Side-chain changes in a nanobody against Mb2227c

The target was protein Mb2227c from Mycobacterium bovis.

Target sequence: MTVQNEPSAKTHGVILTEAAAAKAKSLLDQEGRDDLALRIAVQPGGCAGLRYNLFFDDRTLDGDQTAEFGGVRLIVDRMSAPYVEGASIDFVDTIEKQGFTIDNPNATGSCACGDSFN

Starting nanobody, numbered sequentially along the chain: QVQLQESGGGLVQPGGSLRLSCAASGFNIALYDMYWVRQAPEKGLEWVSTIEGLFGNPYYKDSVKGRFTVSRDNAKNTLYLQMNSLKPEDAAQYYCATEIREGGRDIPYRGQGTQVTVSS

This is the structural model for those sequences.
Amino acid sequence: MTVQNEPSAKTHGVILTEAAAAKAKSLLDQEGRDDLALRIAVQPGGCAGLRYNLFFDDRTLDGDQTAEFGGVRLIVDRMSAPYVEGASIDFVDTIEKQGFTIDNPNATGSCACGDSFN
Amino acid sequence: QVQLQESGGGLVQPGGSLRLSCAASGFNIALYDMYWVRQAPEKGLEWVSTIEGLFGNPYYKDSVKGRFTVSRDNAKNTLYLQMNSLKPEDAAQYYCATEIREGGRDIPYRGQGTQVTVSS
Repeated sequence: MTVQNEPSAKTHGVILTEAAAAKAKSLLDQEGRDDLALRIAVQPGGCAGLRYNLFFDDRTLDGDQTAEFGGVRLIVDRMSAPYVEGASIDFVDTIEKQGFTIDNPNATGSCACGDSFN
Repeated sequence: QVQLQESGGGLVQPGGSLRLSCAASGFNIALYDMYWVRQAPEKGLEWVSTIEGLFGNPYYKDSVKGRFTVSRDNAKNTLYLQMNSLKPEDAAQYYCATEIREGGRDIPYRGQGTQVTVSS
């Protein structure tokens, strides 16, 4: 397998599903903020010790890994990338929940809150 | 320009219910975490509830869990707080708040508040 070396950005293994990409694109279009990208980050915290943070960010940081899905840039910072490799971000619209979700195969356990893992 | 306008406060008996609304303009509430905070006369600002922007998960101060429900209607760009089983200690000025990403910084915004009074 040949490793791709892209001068402006590295790809990452986090996937934004078609539903999630469409929803994120719709939100950005309604806001008129073409300067925003979707960022997923992992930070200390939560009951399981690590916590996801998902937000729109207007910054690009050194070492960011970027991929594009349906016109939406998905950014993972260098420190977070190992923790979320292979994860999938989806969007659900049910009676109980309307929002983005993450399915992370690297997680070995999670807290009852759903946004914390180890 | 960002504006937050709370409404729905009033006088209620203990055990009663109120539904607060926060109409937002100048930004899309679905992009940002939204908060309810309150201030009683002899206390500082106290966090009550958060709804995450993108994940959509709600969080509550322990003393209101099971009685309060935060929600939003993204089509109306409006945040809600359903308050059931109200107690005298819930009496306060209630504010909705957020932080909006601009120029690489999170800029705080808060509305003018709506008064909740609980009297026996």

All structures and binding effects here were predicted by a model, and experiments might show otherwise.

Relative to the starting design, F55Y, Y59S and G104Y together greatly weakened the predicted association. Binder Phe55, in CDR2, had rested among target residues including Tyr52, Phe100 and Ile102. Binder Tyr59 had hydrogen-bonded to target Asp115, and the Gly104 backbone, in CDR3, to target Asp58. The variant could not be placed reliably on the target, and no single change could be blamed.

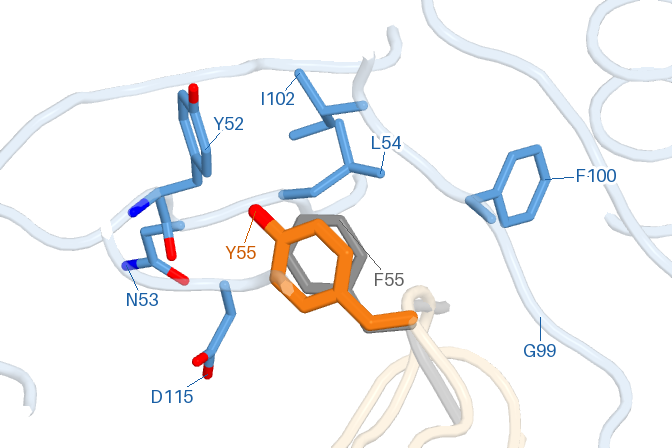
F55Y near target Tyr52, Phe100 and Ile102, with the old side chain gray, the new one orange and target residues blue. The close-ups each come from a single predicted structure, whose polar contacts are dashed; the text counts only contacts that most of the models share.

The F27Y and L54D variant's predicted affinity sank far below that of the starting design. Binder Phe27 had only grazed target Glu31, but binder Leu54 had nestled against target Leu54, Phe55, Phe56 and Phe100. No dependable complex emerged. Burying a carboxylate among those nonpolar groups was a plausible cause, although L54D was not tested alone.

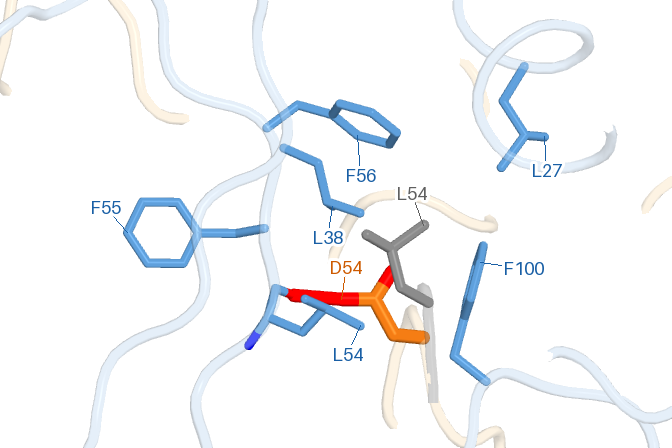
L54D beside target Leu54, Phe55, Phe56 and Phe100.

Swapped into the starting design, L31M greatly boosted predicted binding. In this CDR1 position methionine met the same target residues as leucine: Leu27, Glu31 and Phe56. Elsewhere, binder Arg101 gained a backbone hydrogen bond to target Arg33. The flexible, unbranched side chain may have fitted better, though the contacts did not fully explain so large a gain. This variant became the working design.

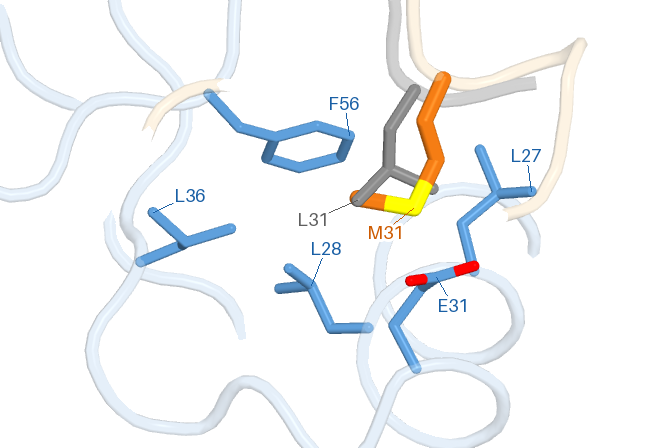
L31M with target Leu27, Glu31 and Phe56.

The modelled effect of M31Y, R101E and G103Y on binding, judged against the working design, was a large reduction. Binder Tyr31 lost methionine's contact with target Leu27. Binder Arg101 had formed salt bridges with target Asp57 and Asp58, which would be expected to repel a glutamate. The backbone bonds from binder positions 103 and 104 to target Asp58 also disappeared, so the losses spanned two loops.

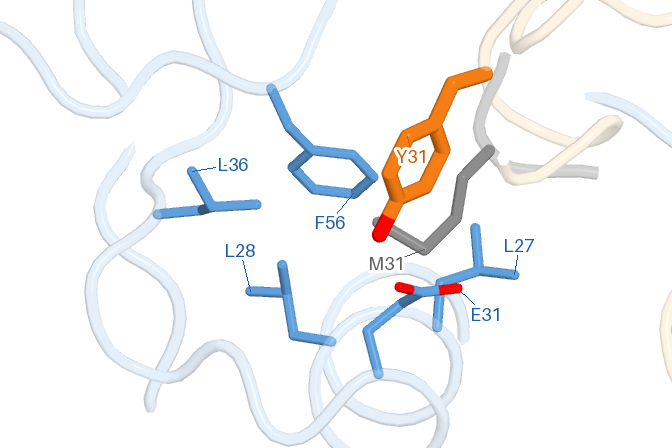
M31Y with target Leu27, Glu31 and Phe56.

E102R produced predicted binding about equivalent to that of the working design. Binder Glu102 had only skirted target Arg33 and Asp58. Arginine brought a like charge near target Arg33 at no evident cost, suggesting a peripheral position. The change was not kept.

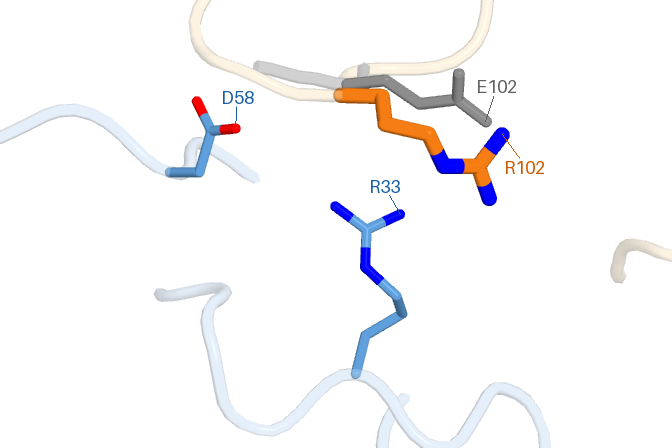
E102R near target Arg33 and Asp58.

Relative to the working design, Y32F with L54R sharply weakened the computed association. Binder Tyr32 had made only glancing contact with target Arg33, whereas binder Leu54 had occupied the hydrophobic patch around target Phe56 and Phe100. The variant found no reliable placement. Together with the earlier aspartate variant, this suggested that the patch disfavored either charge, though both carried a second change.

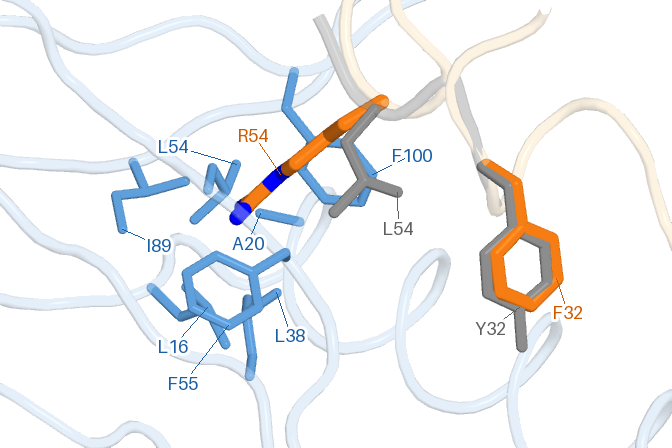
L54R and Y32F laid onto the earlier design's pose, with target Leu38, Leu54 and Phe100.

The N57V variant's predicted affinity stayed about level with that of the working design. Binder Asn57 had hydrogen-bonded to target Lys97 and to the backbone of target Cys113, while valine merely brushed the latter. Those bonds may have added little because water offers polar groups similar partners. Asparagine was retained.

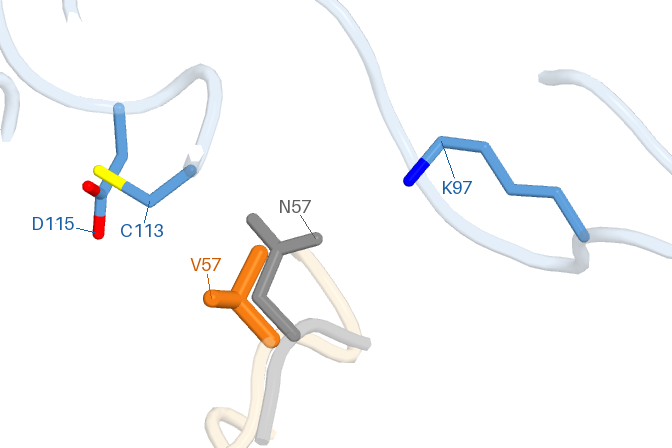
N57V near target Lys97, Cys113 and Asp115.

Introduced together, Y32W, E52D and F55Y left predicted binding essentially unaltered. Unlike the tyrosine it replaced, binder Trp32 reached target Leu36 and Phe56 and hydrogen-bonded to target Glu31. Binder Asp52 gained a salt bridge to target Arg51 but remained near the like charge of target Asp115. Binder Tyr55 exchanged contact with target Phe100 for Ile102. Gains and losses may have cancelled, and the working design stood.

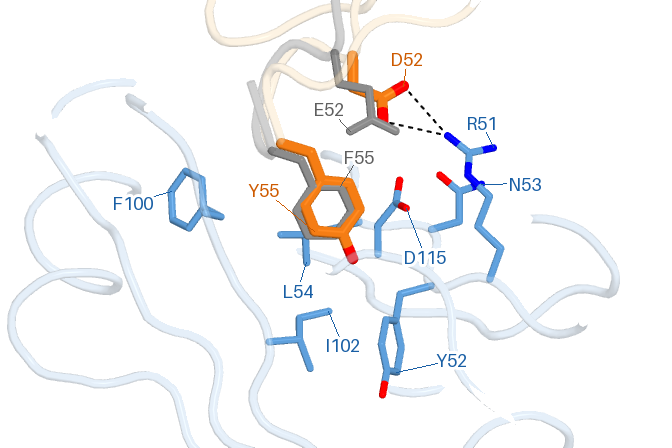
F55Y and E52D with target Arg51, Tyr52, Phe100, Ile102 and Asp115.

The combined effect of F27N, A30I and M31W was a reduction in predicted binding. Binder Asn27 made no lasting contact, Ile30 settled against target Leu27, and Trp31 added target Leu28 and Leu36 to methionine's partners. However, binder Asn28 and Arg101 lost their backbone bonds to target Glu31 and Arg33, respectively. The bulky indole may have displaced its neighbors, so that added contact did not mean a better fit.

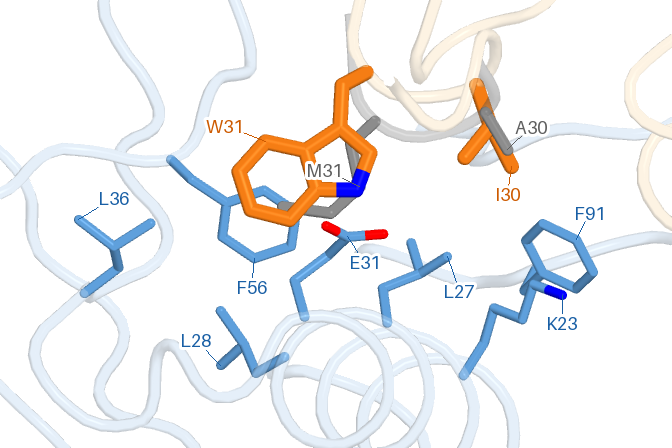
M31W and A30I with target Leu27, Leu28, Leu36 and Phe56.

N28I with G56A produced tighter predicted binding than the working design. Binder Ile28 replaced asparagine's hydrogen bond to target Gln30 with packing, and kept its contact and backbone bond with target Glu31. Binder Ala56 lay lightly against target Lys97, Gln98 and Gly99, and binder Tyr32 gained a hydrogen bond to target Glu31. Isoleucine may have suited the methylene groups of the two helix residues, but neither change was isolated. Both were carried forward.

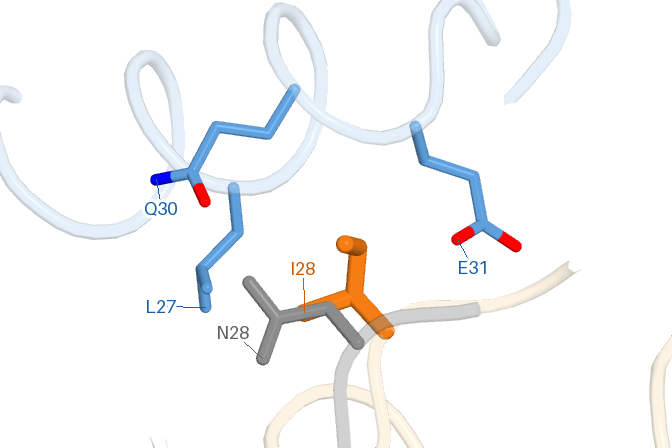
N28I beside target Leu27, Gln30 and Glu31.

Relative to this new working design, I28T, M31I and N57G greatly weakened the modelled association. Binder Thr28 traded packing against target Glu31 for a hydrogen bond, Ile31 kept methionine's partners, and Gly57 lost asparagine's bonds. Nearby, binder Phe55 lost its hold on target Lys97 and Phe100. Glycine may have loosened CDR2, or branching at position 31 may have fitted poorly.

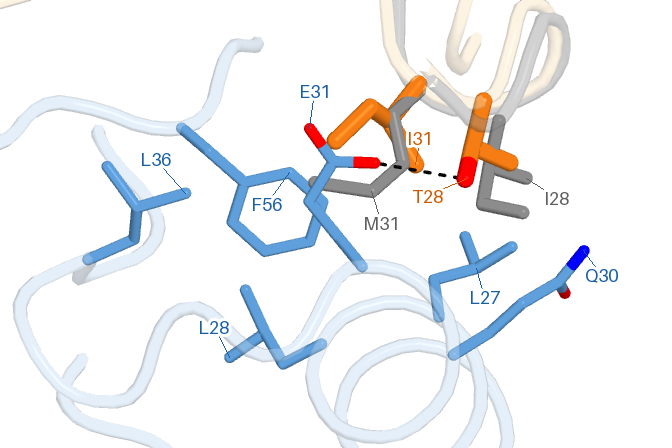
M31I and I28T with target Leu27, Gln30, Glu31 and Phe56.

The I28F and G104R variant's computed affinity fell far below that of the working design. Binder Phe28 still lay against target Gln30 and Glu31 but lost the backbone bond. Binder Arg104 lost glycine's backbone bond to target Asp58, and binder Arg101 lost its salt bridge to target Asp57 and its bond to target Arg33. A positive charge might seem suited to this acidic stretch, but the loop may have needed glycine's small size or flexibility.

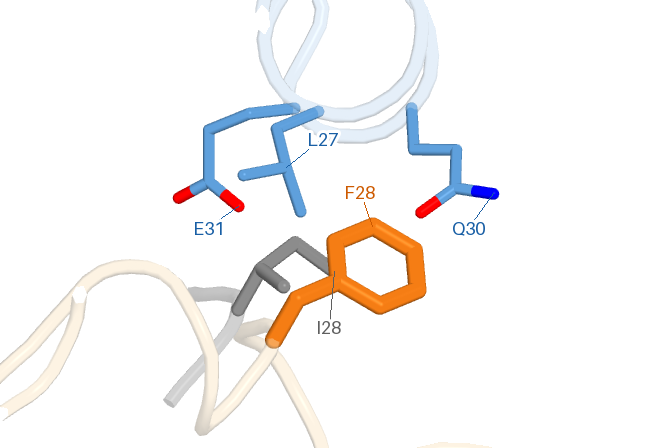
I28F beside target Leu27, Gln30 and Glu31.

Swapped into the working design, Y32S impaired predicted binding. Binder Tyr32 had hydrogen-bonded to target Glu31, whereas serine made no persistent contact. Both carry a hydroxyl, but serine was probably too short to deliver it to the target helix.

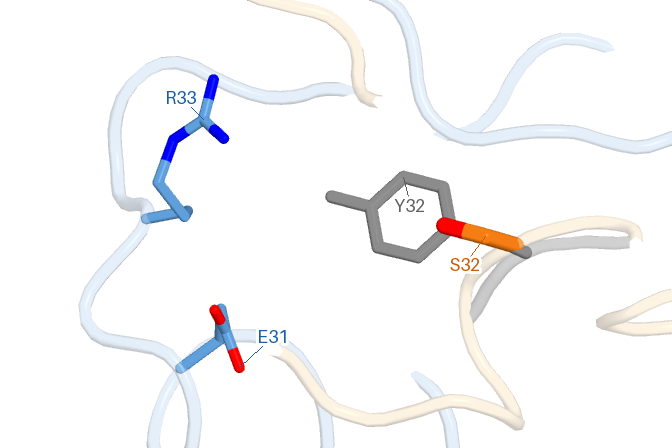
Y32S near target Glu31 and Arg33.

The effect of I28K, E52W and N57G, judged against the working design, was a large reduction in expected binding. The changes put a charge where binder Ile28 had met target Gln30 and Glu31, set a bulky ring near target Asp115, and removed the side chain bonded to target Lys97 and Cys113. No trustworthy complex was obtained, so the cause remained unresolved.

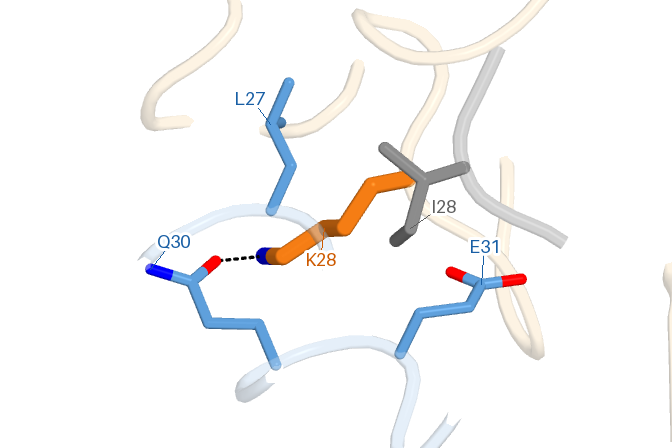
I28K beside target Leu27, Gln30 and Glu31.

N57V, now in the design carrying Ile28 and Ala56, again produced roughly equivalent predicted binding. Valine gave up the hydrogen bonds to target Lys97 and Cys113 and only skimmed target Cys113 and Asp115. Losing those bonds was therefore unlikely to explain the results of the N57G variants by itself. Valine was not adopted.

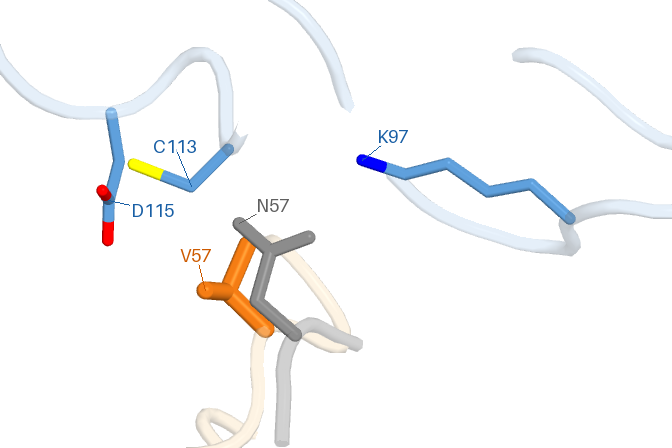
N57V with target Lys97, Cys113 and Asp115.

Relative to the working design, A56D did not appreciably alter the predicted association. Where alanine had made only light contact, binder Asp56 leaned on target Gln98 and hydrogen-bonded to its backbone. The cost of partly stripping water from a carboxylate may have offset that gain. Alanine stayed.

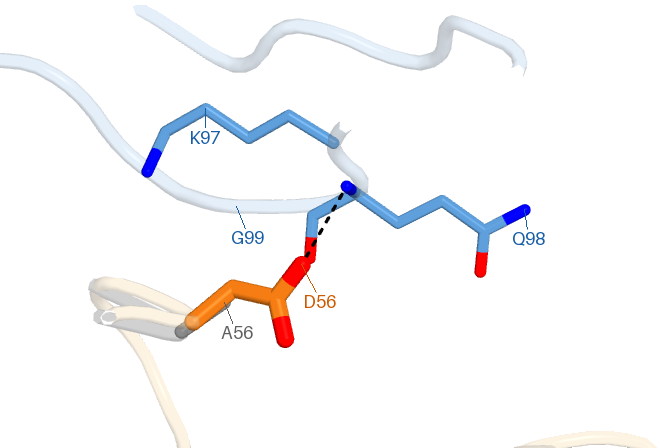
A56D near target Lys97, Gln98 and Gly99.

The I28V and L54I variant's predicted affinity dropped far below that of the working design. Binder Val28 preserved isoleucine's contacts. Binder Ile54 kept the backbone-to-backbone bond with target Phe100 and most of leucine's packing, losing only target Phe55. These small differences did not readily explain the size of the drop. The patch may have required leucine's particular shape, but a contribution from I28V could not be excluded.

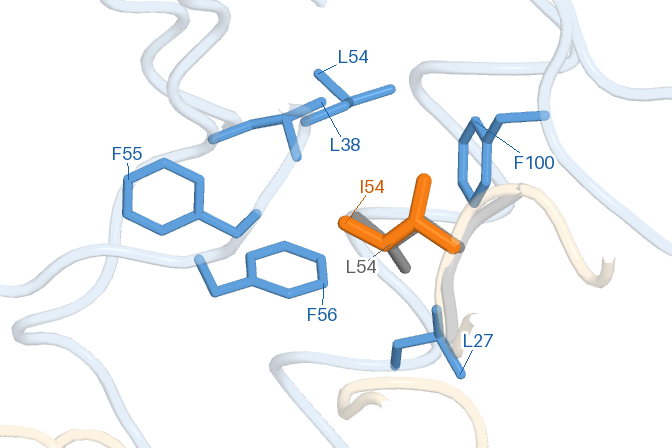
L54I among target Leu54, Phe55, Phe56 and Phe100.

Swapped in together, F27N, A30I and G103L boosted predicted binding, and all three entered the working design. Where phenylalanine had hardly engaged, binder Asn27 lay against target Leu27 and hydrogen-bonded to target Gln30 and Glu31, while binder Ile28 withdrew. Binder Ile30 reached target Leu27 and Phe91, and Leu103 kept glycine's backbone bond to target Asp58. The binder's framework Arg72 gained a bond to the backbone of target Gln98. F27N and A30I had earlier fared worse alongside M31W, which cast suspicion on the tryptophan, although the variants also differed at positions 28, 56 and 103.

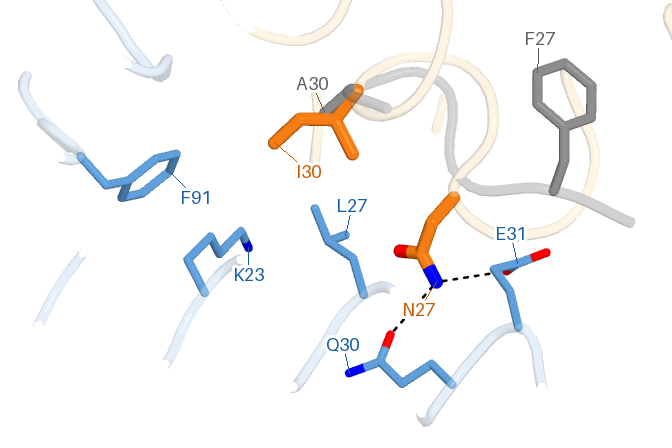
F27N and A30I with target Leu27, Gln30, Glu31 and Phe91, the old binder laid onto the new pose.

The modelled effect of N27S, Y59F and R101G on binding was a large reduction from the working design. Binder Ser27 kept only a hydrogen bond to target Glu31, and Phe59 lacked the hydroxyl that had bonded to target Asp115. Binder Gly101 lost all of arginine's contacts, including the salt bridges to target Asp57 and Asp58. Binder Leu103 and Gly104 also released target Asp58, suggesting that arginine had anchored the loop.

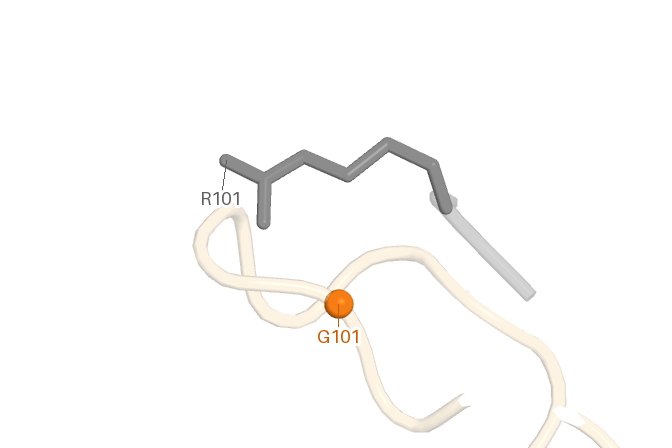
R101G, with the old binder laid onto the new pose and no target residue near enough to be drawn.

The best design overall carried F27N, N28I, A30I, L31M, G56A and G103L, and was predicted to bind far better than the starting nanobody.

Final sequence: QVQLQESGGGLVQPGGSLRLSCAASGNIIIMYDMYWVRQAPEKGLEWVSTIEGLFANPYYKDSVKGRFTVSRDNAKNTLYLQMNSLKPEDAAQYYCATEIRELGRDIPYRGQGTQVTVSS

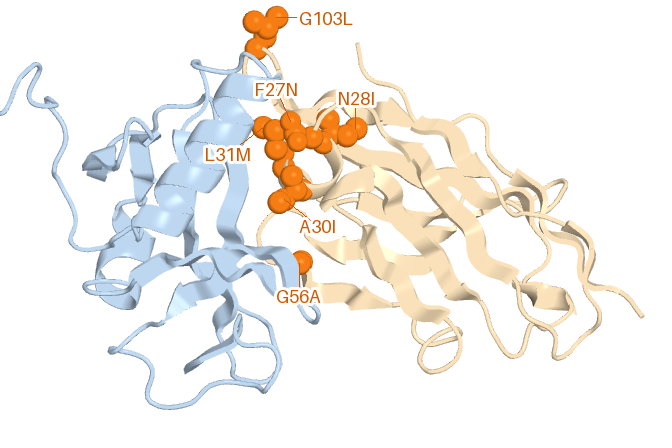
The final complex, with the target pale blue, the binder pale orange and side chains that differ from the start as orange spheres.

The predictions favored a binder that engaged three areas of Mb2227c. At the hydrophobic strands around target Phe100, they favored binder Leu54 and an aromatic residue at 55, with binder Tyr59 offering a hydroxyl to target Asp115. Along the target helix bearing Leu27, Gln30 and Glu31, they favored binder Met31 and a long hydrogen-bonding side chain such as Tyr32, the two preferences supported by single changes. Polar Asn27 and nonpolar Ile30 in the binder suited this helix as part of a combination. At target Asp57 and Asp58, they favored positively charged binder Arg101, supported by backbone bonds from position 103 and Gly104.

Binder positions 56, 57 and 102 tolerated the single changes tried. The choices to avoid were serine at binder position 32 and, less certainly because they came in combinations, charge or beta-branching at 54, aromatic or beta-branched residues at 31, glycine at 57, loss of arginine at 101 and bulky residues at 104.